Mutations in a minibinder against a Streptomyces PaaX-like protein

The target is a PaaX-like C-terminal domain-containing protein from Streptomyces: MPTVNESHVRRWGRLFATVAVLRSLADPGEPLPDADAFTGKFVPAQRIDDLKSNPYDALLRARTRDDARWKAATAVFRSLPDLLERGPLPPTGTLGDDRRPDFVAGYEAQLAEFKEDFADLLP

The starting design is a minibinder of 66 residues with three helices: MESYFERLRRHLREGESTLYENIEANKEATLASLRNYYSEEEAREVYEEGLEKIRNEKEYIVESYR

The site on the target is largely helical, with nonpolar residues such as Leu60, Trp70, Phe77 and Leu84 alongside charged ones such as Arg63, Arg78 and Glu85. At the start, the binder's first helix lies against target Leu84 and Leu89, its second against Tyr56, and its third against Leu60 and Trp70, while its C-terminal loop reaches Arg78 and Pro81.

Every structure and outcome here is a computed prediction, and none has been checked by experiment. Each candidate is made from, and compared with, the best design so far, called the reference.

What does Y60L do in the binder's C-terminal loop? The candidate is inferior by the score and is set aside. Binder Tyr60 rests against target Arg78, whereas the leucine variant cannot be placed reliably on the target. A flat ring can lie along an arginine's guanidinium group, and a branched aliphatic side chain is probably a poor substitute.

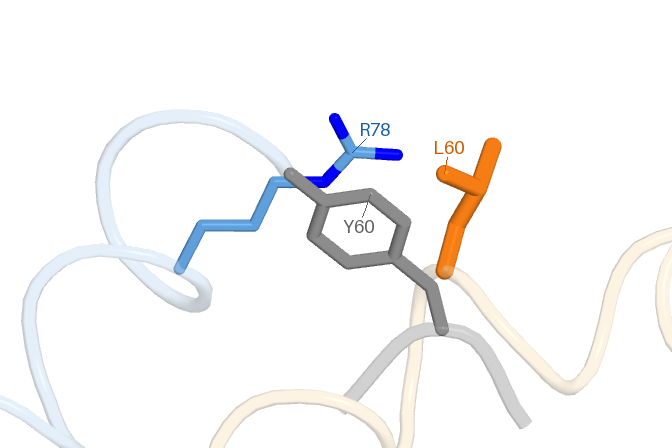
Y60L is overlaid on the earlier pose beside target Arg78, with the old side chain gray, the new one orange and the target blue. In every panel, a dashed line is a polar contact in that particular model; only those that persist from model to model count as bonds in the text.

How does E57W fare in the third helix? It is computed to be strongly unfavorable. Binder Glu57 touches target Trp70 and Thr74 and forms a salt bridge with Arg78, but with tryptophan no dependable binding arrangement emerges. Both the lost charge and the added bulk could be responsible.

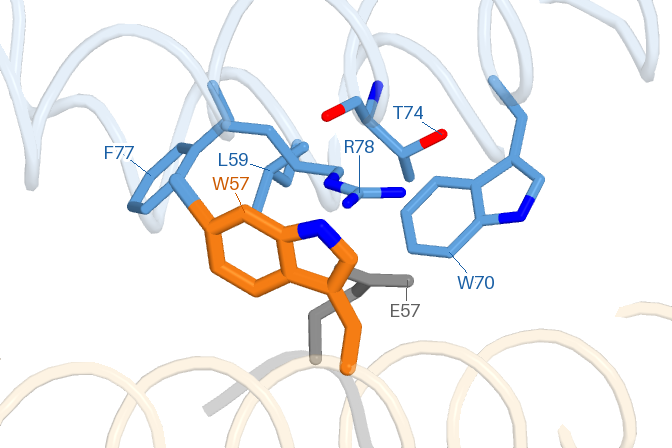
E57W is shown with target Leu59, Trp70, Thr74, Phe77 and Arg78.

What follows from L34I in the second helix? The score is essentially unchanged, so the starting design remains the reference. Either side chain sits against target Thr64, suggesting that nonpolar residues of this size are interchangeable here. Binder His11 gains a hydrogen bond to target Tyr56, and binder Thr30 reaches target Leu60, without any net benefit.

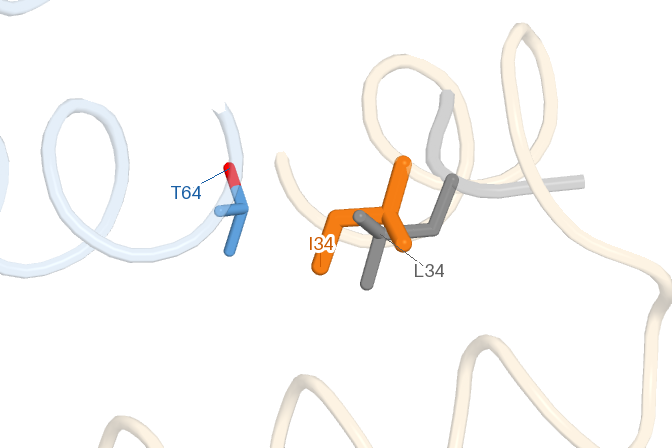
L34I is shown next to target Thr64.

How does R7K + N22L, spanning the first and second helices, compare? This candidate is superior by the score and becomes the reference. Binder Arg7 has a salt bridge to target Asp49, while Lys7 finds no lasting partner. Binder Asn22 only grazes target Asn54, while Leu22 settles against target Phe77.

The binder also shifts on the target. Its Tyr4 trades a hydrogen bond to the backbone of target Ser53 for contact with Asn54 and Pro55, and its Arg9 gains a hydrogen bond to the backbone of target Gly87. Covering an aromatic ring with leucine is a plausible source of the gain, but neither mutation is tested alone, so the credit belongs to the pair.

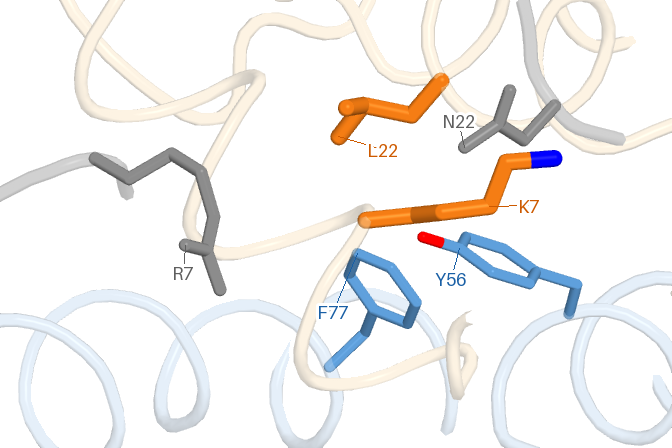
R7K + N22L is shown with target Tyr56 and Phe77, with the old binder overlaid on the new pose.

What is the effect of Y47L in the third helix? It is computed to be neutral and is not carried forward. Binder Tyr47 lies against target Leu60, which Leu47 hardly reaches, and binder Tyr65 picks up contact with target Glu85. Either the ring contributes little or the new contact makes up for it.

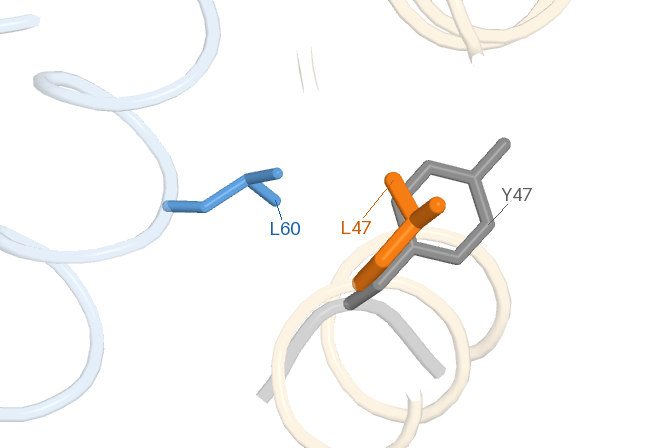
Y47L is shown beside target Leu60.

Where does Y4A + V46A, in the first and third helices, stand? It is about level with the reference, which stays. Binder Tyr4 leans on target Asn54 and Pro55, whereas Ala4 merely brushes Tyr56. Binder Val46 has only glancing contact with target Leu60 and Thr64, and Ala46 has none that persists. Neither larger side chain seems essential in this design.

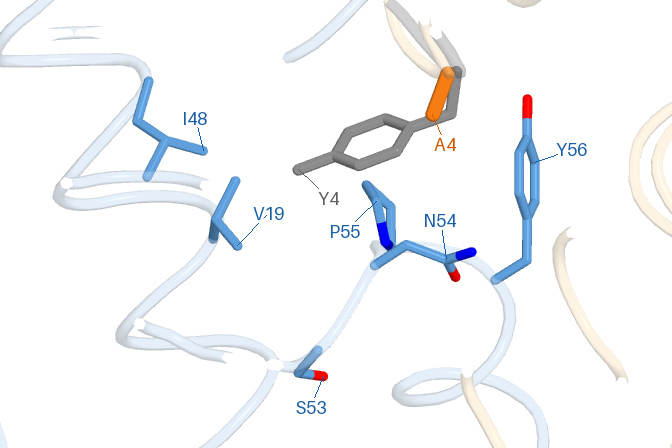
Y4A is shown among target Val19, Ile48, Ser53, Asn54, Pro55 and Tyr56.

What happens with L8K in the first helix? The result is far inferior by the score. Binder Leu8 nestles against target Leu80 and Leu84, and Lys8 touches both as well as Phe77. These neighbors are all nonpolar, so the lysine probably pays heavily for moving its charge out of water. Elsewhere, the losses include the salt bridge from binder Glu59 to target Arg78. Touching more of the target is no advantage in itself.

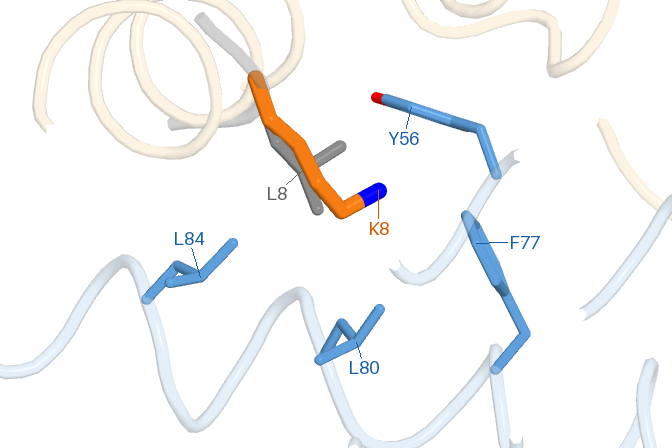
L8K is shown with target Tyr56, Phe77, Leu80 and Leu84.

How does the design respond to L34S in the second helix? The mutation is computed to be highly unfavorable. In the reference's shifted pose, binder Leu34 lies against target Asp57 and Arg61, and with serine the model finds no convincing placement. Since isoleucine is tolerated in the earlier design, the position appears to need nonpolar bulk, whether to cover the carbon portions of these charged residues or to support the binder's own fold.

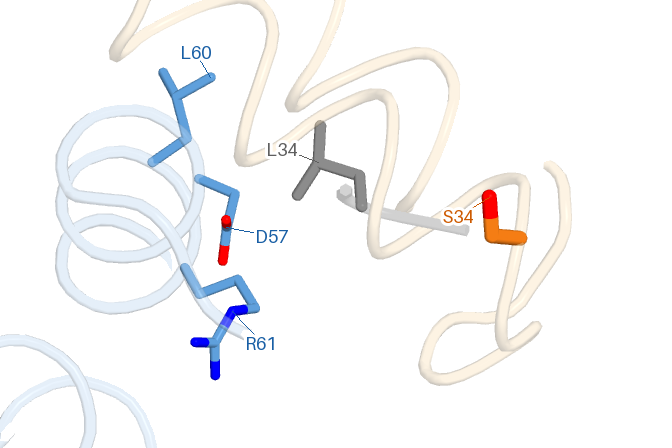
L34S is overlaid on the earlier pose near target Asp57, Leu60 and Arg61.

What comes of I23P, also in the second helix? By the score, it is inferior. Binder Ile23 contacts target Leu60, while Pro23 holds no stable contact and the binder moves. A salt bridge forms between binder Arg13 and target Glu85, but binder Leu19 leaves target Phe77, and binder Arg9 loses its hydrogen bond to target Gly87. Proline lacks the backbone hydrogen that helices use for bonding, so distortion may add to the cost of the lost packing.

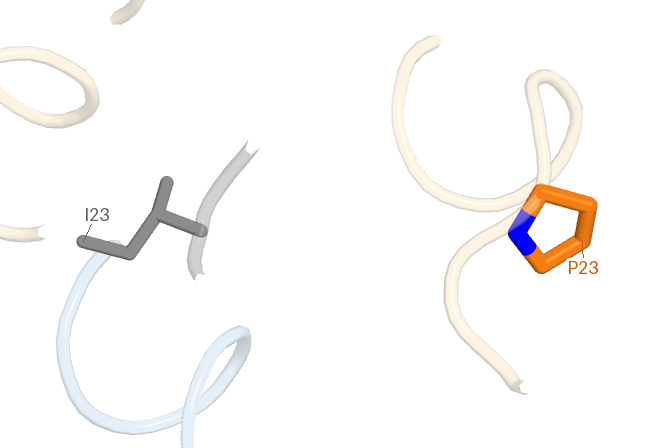
I23P is shown with the old binder overlaid on the new pose and no target residue near enough to draw.

What does L12V do in the first helix? It is computed to be favorable, and it joins R7K + N22L in the reference. Both leucine and valine sit on target Pro81, so the visible gains lie nearby: binder Leu8 reaches target Phe77, and binder Arg13 forms a salt bridge with target Glu85. The shorter side chain may let the helix settle more closely.

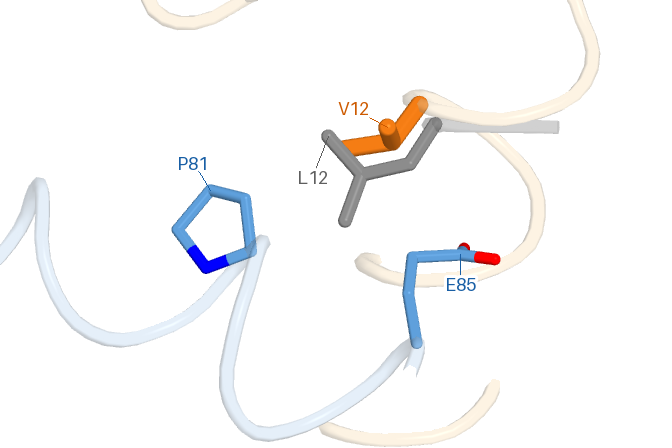
L12V is shown with target Pro81 and Glu85.

How does S33P fare in the second helix? It makes no appreciable difference to the score, and serine stays. Binder Ser33 touches target Asp57 and hydrogen bonds to it, while Pro33 keeps only the touch. New contacts from binder Ala29 to target Tyr56 and from binder Thr30 to target Leu60 may compensate. The contrast with I23P suggests that the cost of a proline depends on where it falls.

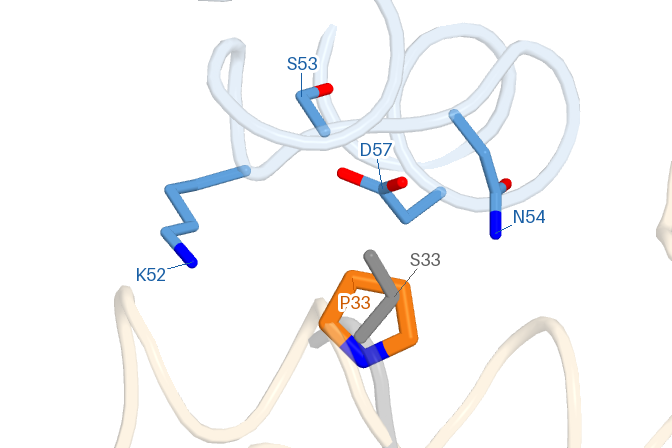
S33P is shown near target Lys52, Ser53, Asn54 and Asp57.

What about T30F in the same helix? This candidate is markedly inferior by the score. Binder Thr30 fits against target Tyr56 and Asp57, but the phenylalanine variant yields no trustworthy model of the complex. A space that suits a small polar side chain probably has no room for the ring, even with an aromatic neighbor on offer.

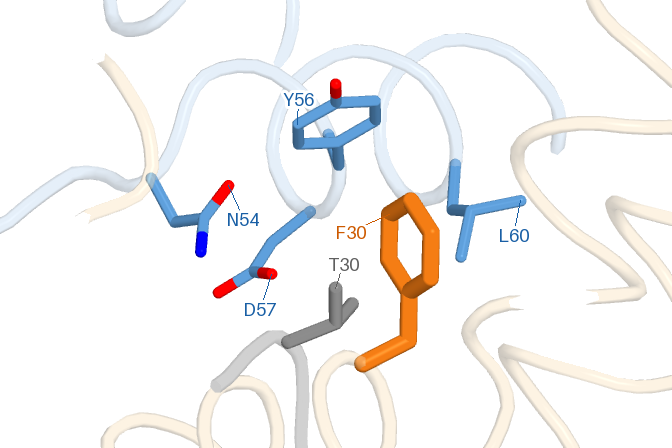
T30F is shown with target Asn54, Tyr56, Asp57 and Leu60.

What is the outcome of Y4A + E57Y, in the first and third helices? The pair is computed to be very unfavorable. Binder Tyr4 covers target Asn54, Pro55 and Tyr56, of which Ala4 keeps only Tyr56. Binder Glu57, now in a salt bridge with target Arg63, gives way to a tyrosine resting on Trp70. New contacts from binder Phe5 and Asn36 do not make up the difference. The neutral Y4A + V46A and the large setback with E57W point toward position 57, although those candidates come from other references and E57Y is not tested alone.

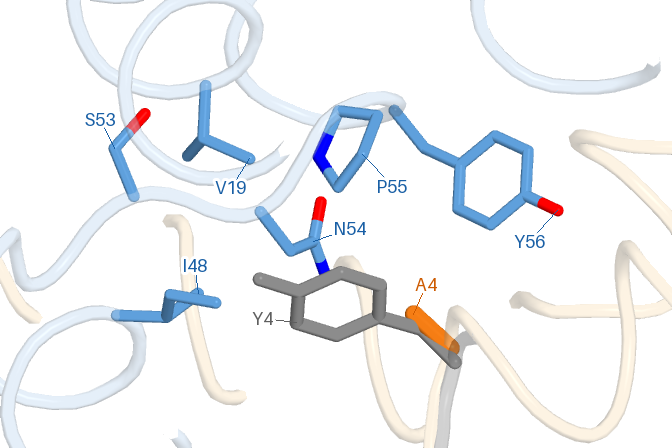
Y4A is shown with target Val19, Ile48, Ser53, Asn54, Pro55 and Tyr56.

How does N36G in the second helix compare? It comes out inferior by the score. Binder Asn36 hydrogen bonds to the backbone of target Lys52, and glycine has no side chain to maintain that link. Glycine also tends to loosen helices, which may add to the loss.

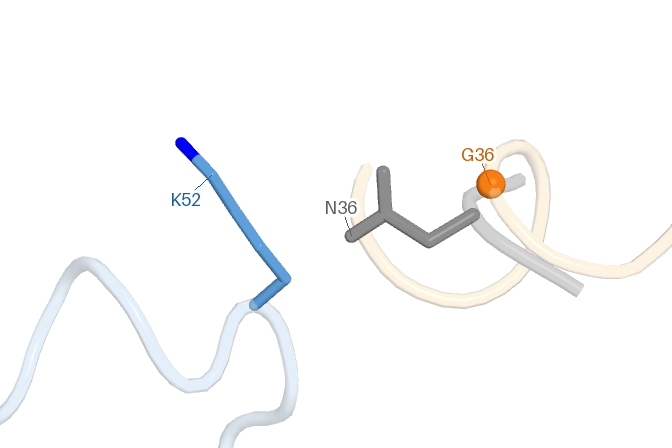
N36G is shown beside target Lys52.

What does R66Y do at the binder's C-terminus? The computed effect is negligible, and the reference stands. Binder Arg66 sits near the similarly charged target Arg78, while Tyr66 makes no regular contact. Any relief from repulsion may be small at a chain end, or may be offset as binder Thr30 leaves target Asp57 and binder Tyr47 leaves target Leu60.

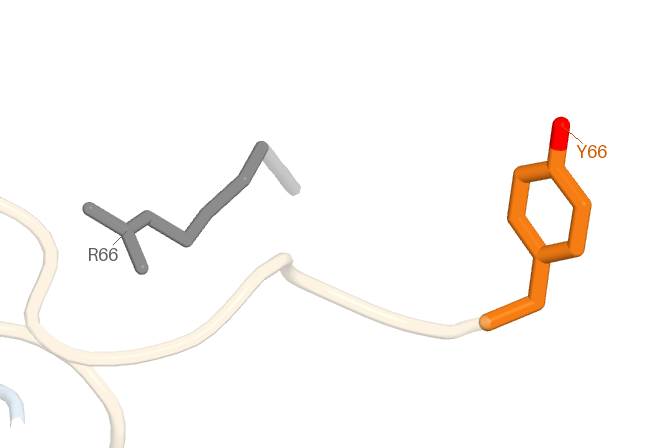
R66Y is shown with the old binder overlaid on the new pose and no target residue within drawing range.

What results from I54A in the third helix? The candidate is superior by the score and becomes the reference. Binder Ile54 and Ala54 both touch target Trp70. With alanine, binder Glu49 and Lys53 form salt bridges with target Arg63 and Asp67, respectively, and binder Val46 meets target Thr64. In exchange, binder Tyr4 and Ile23 leave target Tyr56, and binder Leu22 leaves target Phe77. Less bulk beside the tryptophan may bring the third helix within reach of its charged partners.

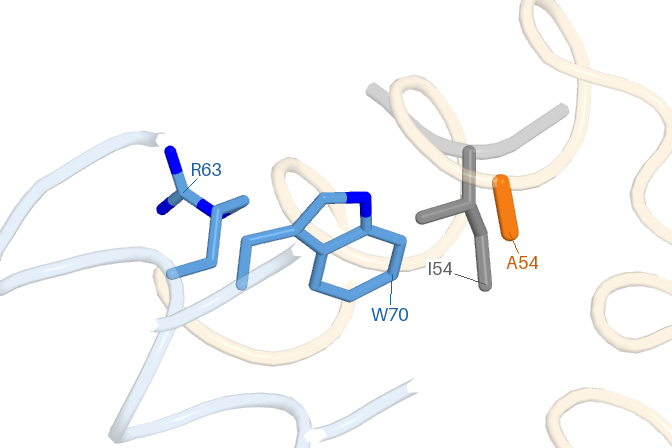
I54A is shown with target Arg63 and Trp70.

The best design overall carries R7K + L12V + N22L + I54A. It is far superior to the start by the score, and its interface is predicted with confidence.

Its sequence is: MESYFEKLRRHVREGESTLYELIEANKEATLASLRNYYSEEEAREVYEEGLEKARNEKEYIVESYR

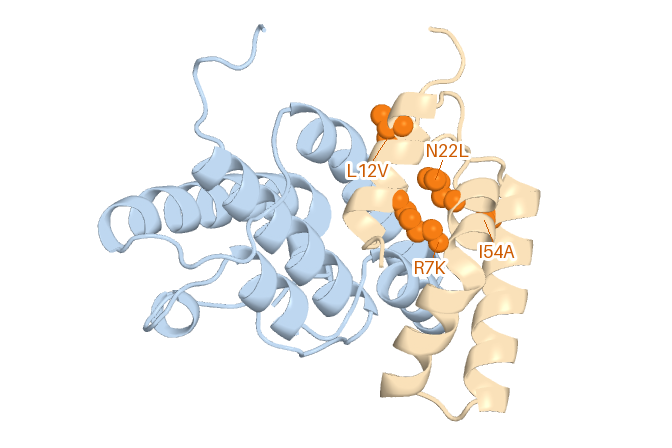
The whole final complex has the target in pale blue, the binder in pale orange and the side chains that differ from the start as orange spheres.

The predictions favor a binder whose first helix presents a nonpolar face to the target. Binder Phe5 lies among target Leu15, Val19, Ile48 and Leu89, although no mutation tests it. Binder Leu8 covers target Phe77, Leu80 and Leu84, and a compact Val12 sits on target Pro81. Beside them, binder Arg9 and Arg13 make polar links to target Gly87 and Glu85.

On the second helix, the favored pattern is nonpolar bulk at binder positions 23 and 34, a small residue at 30 and asparagine over glycine at 36. Binder Leu19, also untested, meets target Trp70 and Phe77, and binder Leu22, favored together with Lys7, ends up against target Tyr56. The third helix does best with a small Ala54 beside target Trp70, charged partners for target Arg63 and Asp67, and Glu57, which in the final model hydrogen bonds to target Trp70.

The predictions argue against lysine at binder position 8, aromatic rings at 30 and 57, proline at 23, serine at 34 and, at least in the starting pose, leucine at 60. They favor modest trimming where the smaller side chain keeps its contact and its neighbors can reach partners of their own.